# Editing a nanobody against a viral protein

The target is a viral protein annotated as a large polyvalent protein-associated domain-containing protein, and the sequence here may be just one domain of it.

Target sequence: MTYIQEVIATRPADHEFKYMLLSRMKSDCEFFLGYGNRSESRLWAGSVDEQIESMKALFESFETKPEWITMQMIEKYETDMKAE

Starting nanobody sequence: EVQLVESGGGVVQPGGSLRLSCAASGFTFKNYALYWYRQAAGIERELIASIIFFRTTKYVDSVKGRFTISRDNSENTMYLQMNSLRAEDTGLYYCAAENIVNINLNSVEPDYWGQGTLVTVSS

Computed backbone of the complex, before any changes:
């Protein structure tokens, strides 16, 4: 069981915690693609692959999706962060 | 306002057991990863056990199989069960906490520290 799966399983209704975590993970992606020069060092999940998978899983776990992020945005992060 | 208070340290013979507790206040306990560190005289403080959520635990090799970290979020308390104690386990044991949202899973930088509880293993 991954760390994000444990969050989803144990905190299904903890919307504030899940909101803050997804927000931090989105900021990680922006940092990776910008000032962070593609370093994985600040990614919450420790690697690009795990970060993206975690963000998708956490996003899908919301009954009402946050207004500031979409699956299309997460998929664009995936494409950009995995590009050479 | 934030407090981490360790207890349960003491003097024990080699092969004995101790259970350390870390009582927390001043923050939302369930939102923090929790850690045990130890410091022997003349040596840098070392991370020996971590529990980020409920189930996923990690240990330094020297304590694997002998020490068990756990947490009780309803009591705002973390524990370290220490079995089969050895002379080299002697030292000051600290609990530490780090906000889960702010962690990097590849490195630990605690936000808060306890003052430590002394464990002495001697015959």
């Amino acid at each position: 069981m991954t760390y994000i799966q444990e969050v989803i399983a144990t905190r299904p209704a903890d919307h504030e915690f899940k909101y803050m975590l997804l927000s931090r993970m989105k900021s990680d992606c922006e940092f990776f693609l910008g000032y962070g020069n593609r370093s994985e060092s600040r990614l919450w999940a420790g690697s690009v692959d795990e970060q993206i998978e975690s963000m998708k899983a956490l996003f899908e776990s919301f009954e009402t999706k946050p207004e500031w992020i979409t699956m299309q945005m997460i998929e664009k992060y995936e494409t950009d962060m995995k590009a050479e | 306002e934030v407090q981490l208070v360790e207890s349960g340290g003491g003097v024990v013979q080699p092969g004995g057991s101790l259970r350390l507790s870390c009582a927390a206040s001043g923050f939302t306990f369930k939102n923090y990863a929790l850690y045990w560190y130890r410091q022997a005289a003349g040596i840098e403080r070392e991370l020996i056990a971590s529990i980020i959520f409920f189930r996923t635990t990690k240990y330094v090799d020297s304590v694997k199989g002998r020490f068990t970290i756990s947490r009780d979020n309803s009591e705002n308390t973390m524990y370290l069960q220490m079995n089969s104690l050895r002379a080299e386990d002697t030292g000051l044991y600290y609990c530490a906490a780090e906000n889960i949202v702010n962690i990097n899973l590849n490195s630990v930088e605690p936000d808060y520290w306890g003052q430590g509880t002394l464990v002495t293993v001697s015959s």

The site on the target includes Y3, E6, V7, T10, F17, M20, L21 and R24 in helices, along with R11, D14 and the stretch from S41 to G46 in loops. In the starting design, the nanobody's CDR1 loop lies by target R11 and D14, CDR2 meets Y3 and E6, and CDR3 reaches F17, R24 and W44. Numbering is sequential along each chain and follows no antibody scheme.

All structures and binding effects here are computed rather than measured, so they may be mistaken. Each variant is compared with the reference, meaning the best design so far.

## I to V at position 103

If valine replaces I103, is the predicted complex more or less stable?

Result: Less stable. In the reference, this CDR3 residue forms a backbone hydrogen bond with target R24. Valine is only one carbon smaller, but the variant cannot be placed reliably on the target, so the cause is uncertain.

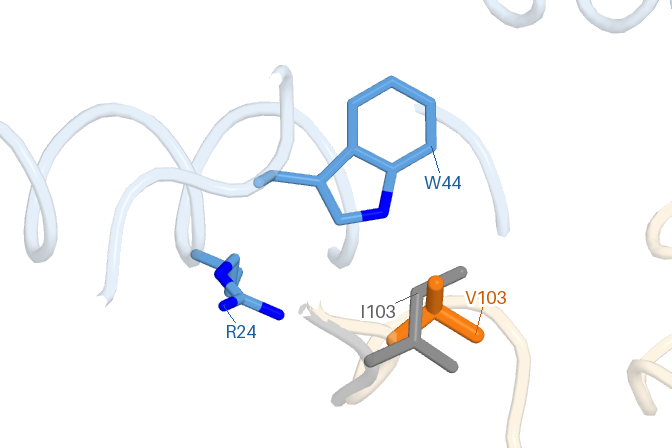
I to V at position 103 is shown with the old side chain in gray, the new one in orange, and target R24 and W44 in blue. Only one of the repeated predictions is pictured each time, with dashes for its possible hydrogen bonds; the description keeps to bonds found in a majority of the models.

## F to W at position 54

Does tryptophan in place of F54 disrupt the modelled association?

Result: No, association is essentially unaffected. This CDR2 residue keeps its backbone hydrogen bond to target E6, and the larger ring adds contact with E6 and T10. The extra contact brings no clear benefit, and the reference stays.

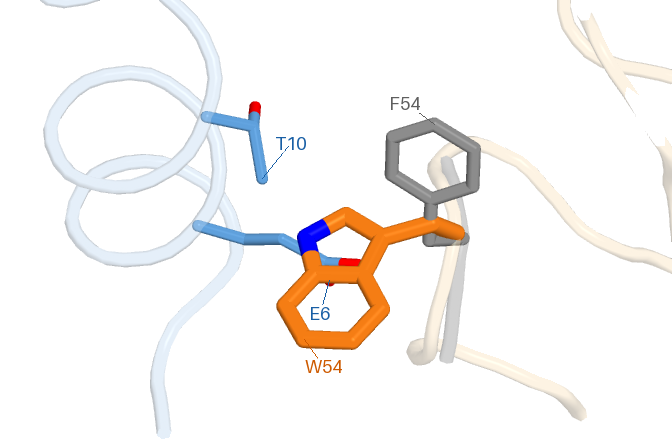
F to W at position 54 appears beside target E6 and T10.

## F to E at position 54 and N to T at position 104

Do these edits together weaken or strengthen the binder's predicted grip?

Result: They strengthen it greatly, and this variant becomes the reference. Binder E54 keeps the backbone bond to target E6 and adds a hydrogen bond to T10 and a salt bridge to R11, though it sits near the like charge of E6. In CDR3, T104 rests against target R42, which N104 only grazes.

Binder L105 also gains a backbone hydrogen bond with target W44, while binder N31 loses its hold on target R11 and F17. A polar residue plausibly suits the surroundings of position 54, but neither edit can take the credit alone.

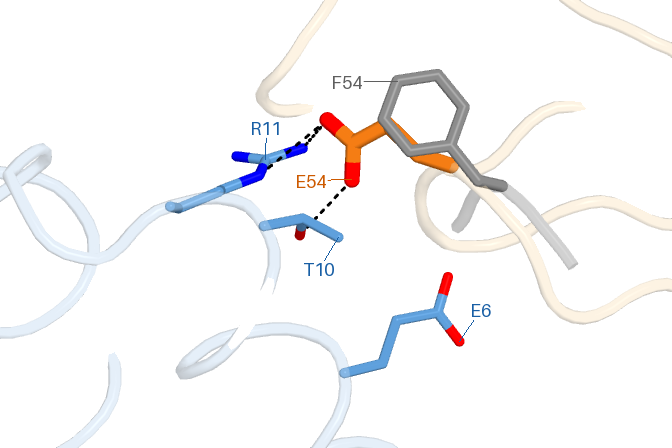
F to E at position 54 is shown with target E6, T10 and R11.

## V to P at position 101

With proline replacing V101, is the complex expected to be more or less stable?

Result: Far less stable. In the reference, this CDR3 valine nestles against target F17, M20 and R24. Proline keeps the backbone bond to R24 but loses the packing against it, and binder L105 loses contact with target A45. Proline's rigid ring may fit this loop poorly.

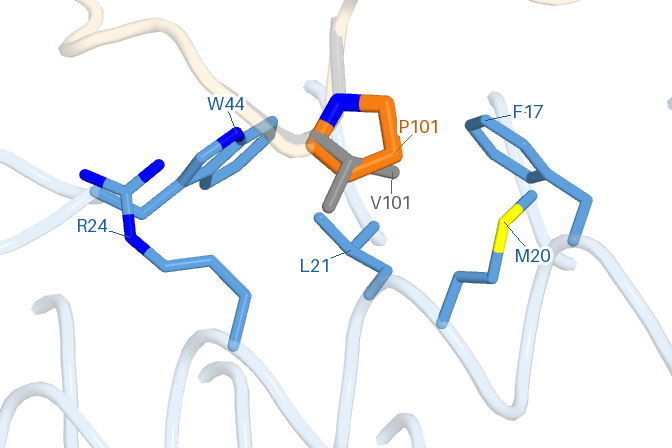
V to P at position 101 is shown among target F17, M20, L21, R24 and W44.

## V to D at position 101

Does aspartate at the same position disrupt the predicted association?

Result: Yes, severely. Aspartate only brushes target F17 and R24, giving up valine's packing and backbone bond. The salt bridge from binder K30 to target D14 also disappears. A charged group is probably costly on this largely hydrophobic patch, even with an arginine nearby.

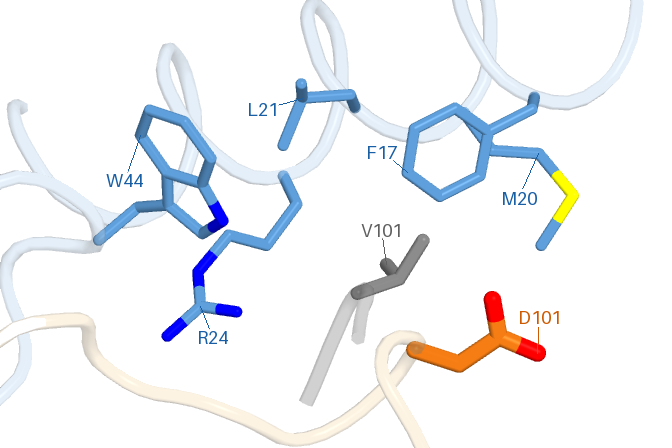
V to D at position 101 appears with target F17, M20, L21, R24 and W44.

## N to G at position 31 and F to S at position 53

Does this pair weaken or strengthen the modelled grip?

Result: It weakens it greatly. In the reference, N31 in CDR1 hardly reaches the target, whereas F53 in CDR2 lies against target Y3, E6, V7, F17 and W44. Losing that hydrophobic ring is a plausible cause, but the edits come together and the variant has no dependable modelled position.

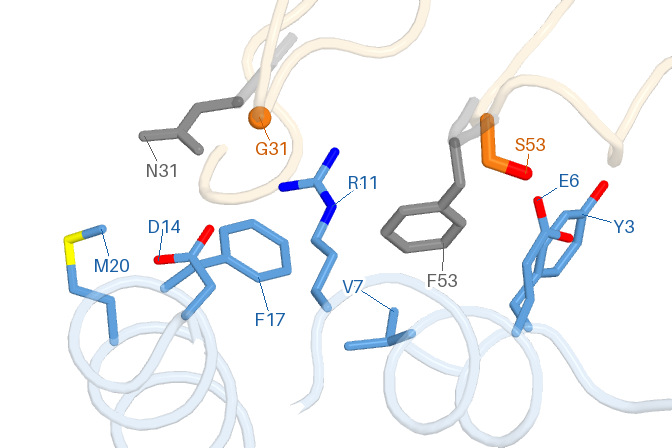
F to S at position 53 and N to G at position 31 are overlaid on the reference's pose, near target Y3, E6, V7, R11 and F17.

## F to L at position 53

If leucine replaces F53, is the computed complex more or less stable?

Result: More stable, and the edit joins the reference. Leucine retains contact with target Y3, E6 and V7 while giving up F17 and W44, and binder E54 now also rests on target T10. A smaller side chain that remains hydrophobic may let CDR2 settle more comfortably.

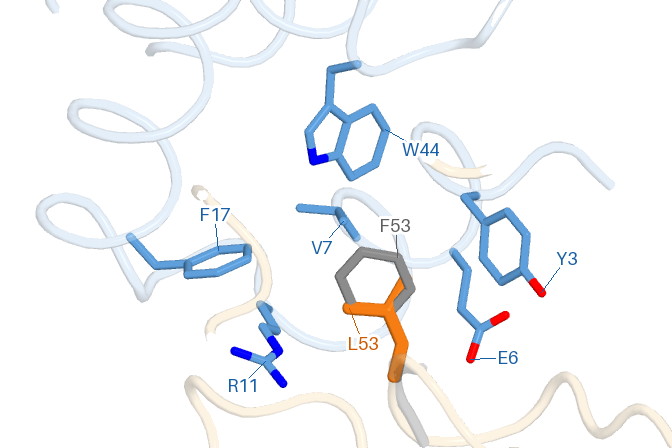
F to L at position 53 is shown with target Y3, E6, V7, R11, F17 and W44.

## T to S at position 56

Is serine in place of T56 predicted to disrupt association?

Result: Yes, association is disrupted. Serine preserves this CDR2 residue's contact with target Y3 and its hydrogen bonds to E6. Elsewhere, however, binder R55, I103 and L105 lose their packing against target T10, W44 and A45, respectively. Threonine's methyl group may help hold the binder in position.

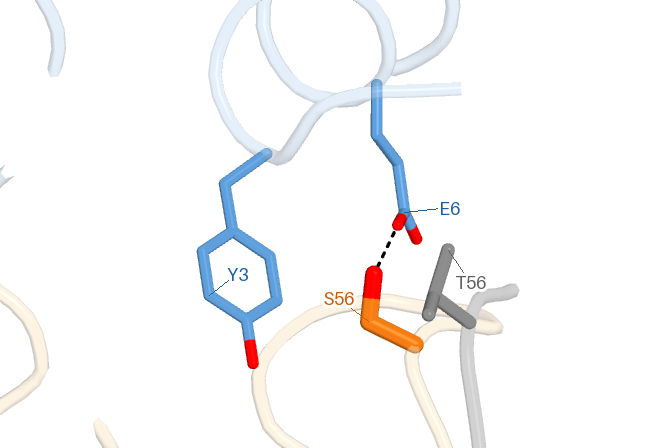
T to S at position 56 appears beside target Y3 and E6.

## I to M at position 103

Does methionine in place of I103 weaken or strengthen the expected grip?

Result: It strengthens it, and the edit is carried forward. Methionine keeps the backbone bond to target R24 but lacks isoleucine's contact with W44, and binder K30 now lies near the like charge of target R11. These contacts do not explain the gain.

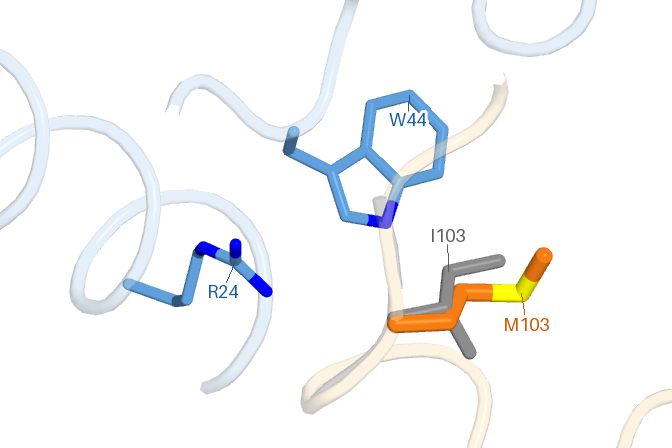
I to M at position 103 is shown with target R24 and W44.

## E to Q at position 54

If glutamine replaces E54, is the predicted complex more or less stable?

Result: About equally stable, so the reference keeps E54. Glutamine loses the salt bridge to target R11 and the hydrogen bond to T10, but it also removes the like charge beside E6. Binder N31 regains contact with target R11 and F17. These changes may offset one another, which suggests that the salt bridge is dispensable.

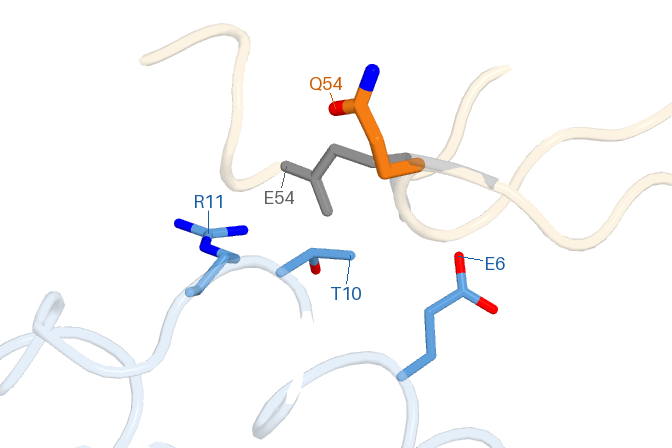
E to Q at position 54 appears with target E6, T10 and R11.

## N to W at position 31 and I to L at position 52

Do these edits disrupt the computed association?

Result: Yes, association suffers. Unlike the lightly engaged asparagine, W31 forms a hydrogen bond to target D14 and lies against E16, F17 and M20. In CDR2, L52 touches target Y3 as isoleucine does, but binder L53 loses that contact, and binder R71 approaches the like charge of target R11. The pair may shift the binder unfavorably, though the share of each edit is unknown.

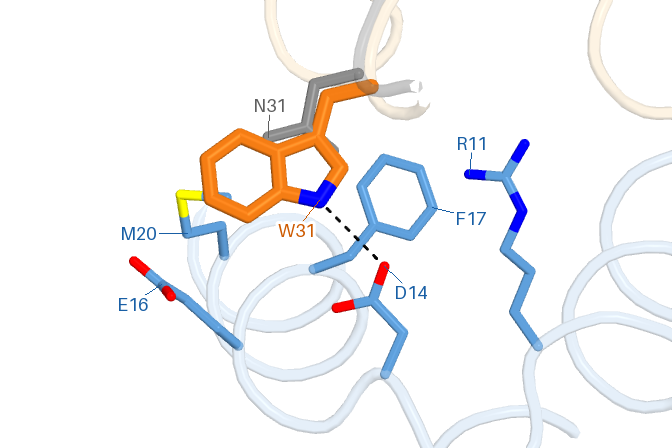
N to W at position 31 is shown with target R11, D14, E16, F17 and M20.

## N to S at position 106

Does serine in place of N106 weaken or strengthen the predicted grip?

Result: Neither, the grip is essentially unchanged and N106 stays. This CDR3 asparagine forms a hydrogen bond to the backbone of target G46, while serine makes no lasting contact. That bond seems to contribute little, perhaps because water can replace it.

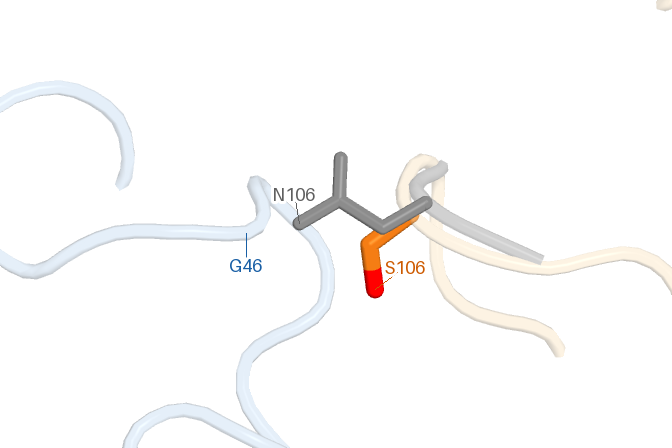
N to S at position 106 appears beside target G46.

## V to I at position 101

With isoleucine replacing V101, is the modelled complex more or less stable?

Result: About equally stable, and V101 remains. Both residues contact target F17, M20, L21 and R24 and make the backbone bond to R24. The patch appears to accept either branched hydrophobic side chain without rewarding the extra carbon.

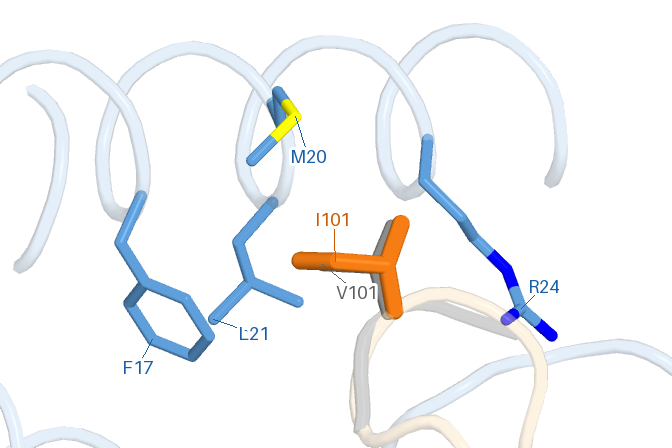
V to I at position 101 is shown among target F17, M20, L21 and R24.

## N to M at position 31 and M to Y at position 103

Is this pair expected to disrupt association?

Result: Yes, severely. Binder M31 presses against target F17 and M20, which asparagine only skims, and Y103 keeps the backbone bond to target R24. Binder R71 nears target R11, and binder N106 loses its bond to target G46. Added bulk at either position may be responsible, but the contacts do not clearly account for so large a loss.

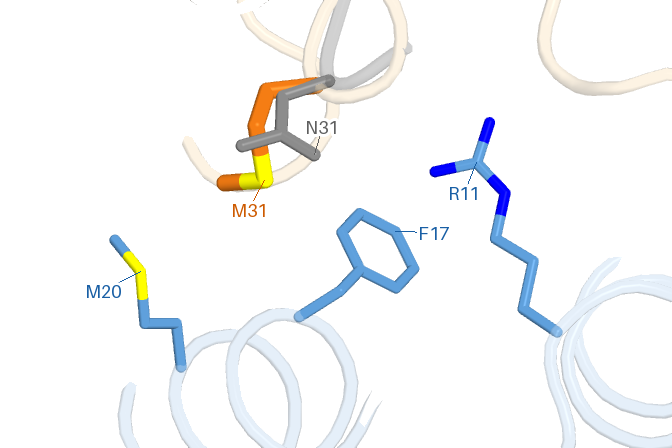
N to M at position 31 appears with target R11, F17 and M20.

## L to I at position 53 and R to L at position 55

Do these CDR2 edits weaken or strengthen the computed grip?

Result: Neither, so the reference stands. Binder I53 keeps contact with target E6 and V7 but loses Y3, while L55 reproduces arginine's contacts with target E6 and T10. Binder E54 loses its polar links to target T10 and R11 along with its closeness to E6's charge, and CDR1 gains contacts with R11 and F17 that may compensate.

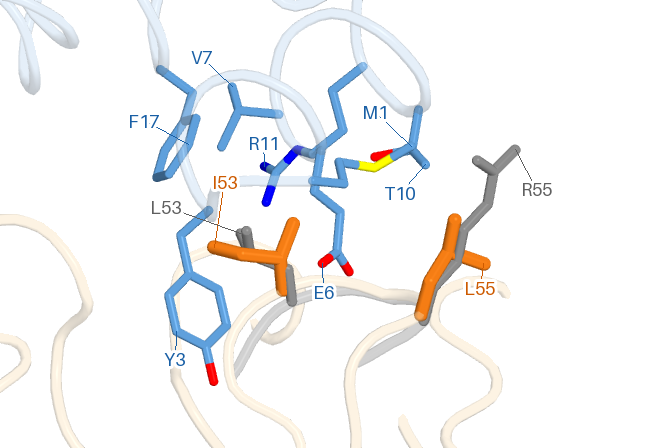
L to I at position 53 and R to L at position 55 are shown near target Y3, E6, V7, T10 and R11.

## V to Q at position 101 and M to I at position 103

If both edits go into the binder, is the predicted complex more or less stable?

Result: Far less stable. Glutamine forms a hydrogen bond to the backbone of target F17 but loses valine's packing against F17 and R24. Both edited positions keep their backbone bonds to R24. Restoring I103 undoes an earlier gain, and a polar amide on the hydrophobic patch probably adds to the cost.

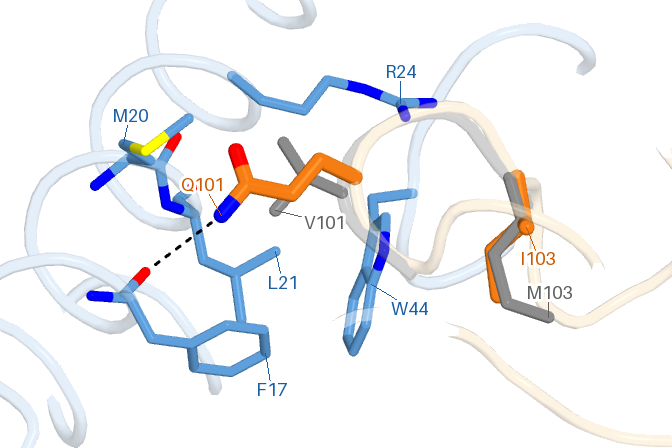
V to Q at position 101 and M to I at position 103 appear with target F17, M20, L21, R24 and W44.

## What this target wants from a binder

The best design carries F to L at position 53, F to E at position 54, I to M at position 103 and N to T at position 104. It is predicted to bind far better than the starting design, and its interface is modelled with confidence.

Final sequence: EVQLVESGGGVVQPGGSLRLSCAASGFTFKNYALYWYRQAAGIERELIASIILERTTKYVDSVKGRFTISRDNSENTMYLQMNSLRAEDTGLYYCAAENIVNMTLNSVEPDYWGQGTLVTVSS

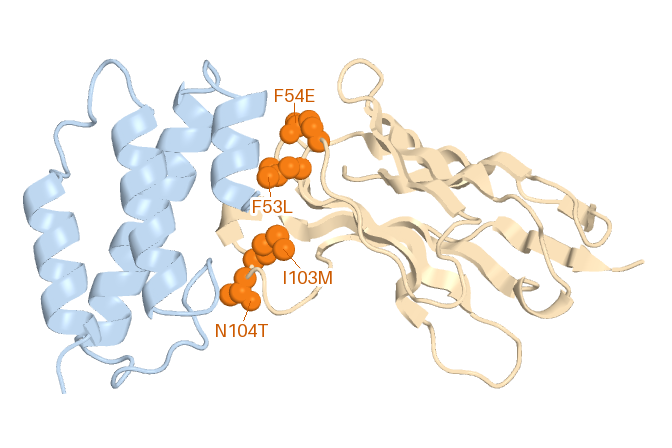
The whole final complex shows the target in pale blue and the binder in pale orange, with side chains that differ from the start as orange spheres.

In CDR2, binder positions 52 to 56 cover target Y3, E6, V7 and T10. The predictions favor a medium-sized hydrophobic residue such as leucine at 53, and threonine over serine at 56. Glutamate and glutamine serve about equally at 54, where the gain over phenylalanine is seen only together with T104.

In CDR3, the predictions favor valine or isoleucine at 101, against target F17, M20, L21 and R24, and methionine over isoleucine or valine at 103. Binder I100 and L105 add hydrophobic contacts and backbone bonds to target W44, and K30 in CDR1 pairs with target D14, although no variant tests these residues. Position 106 tolerates serine.

The predictions argue against proline or aspartate at 101, and probably glutamine too. Paired edits suggest caution with serine at 53, tyrosine at 103 and bulky residues at 31. On this target, the fit of a side chain appears to matter more than how many contacts it makes.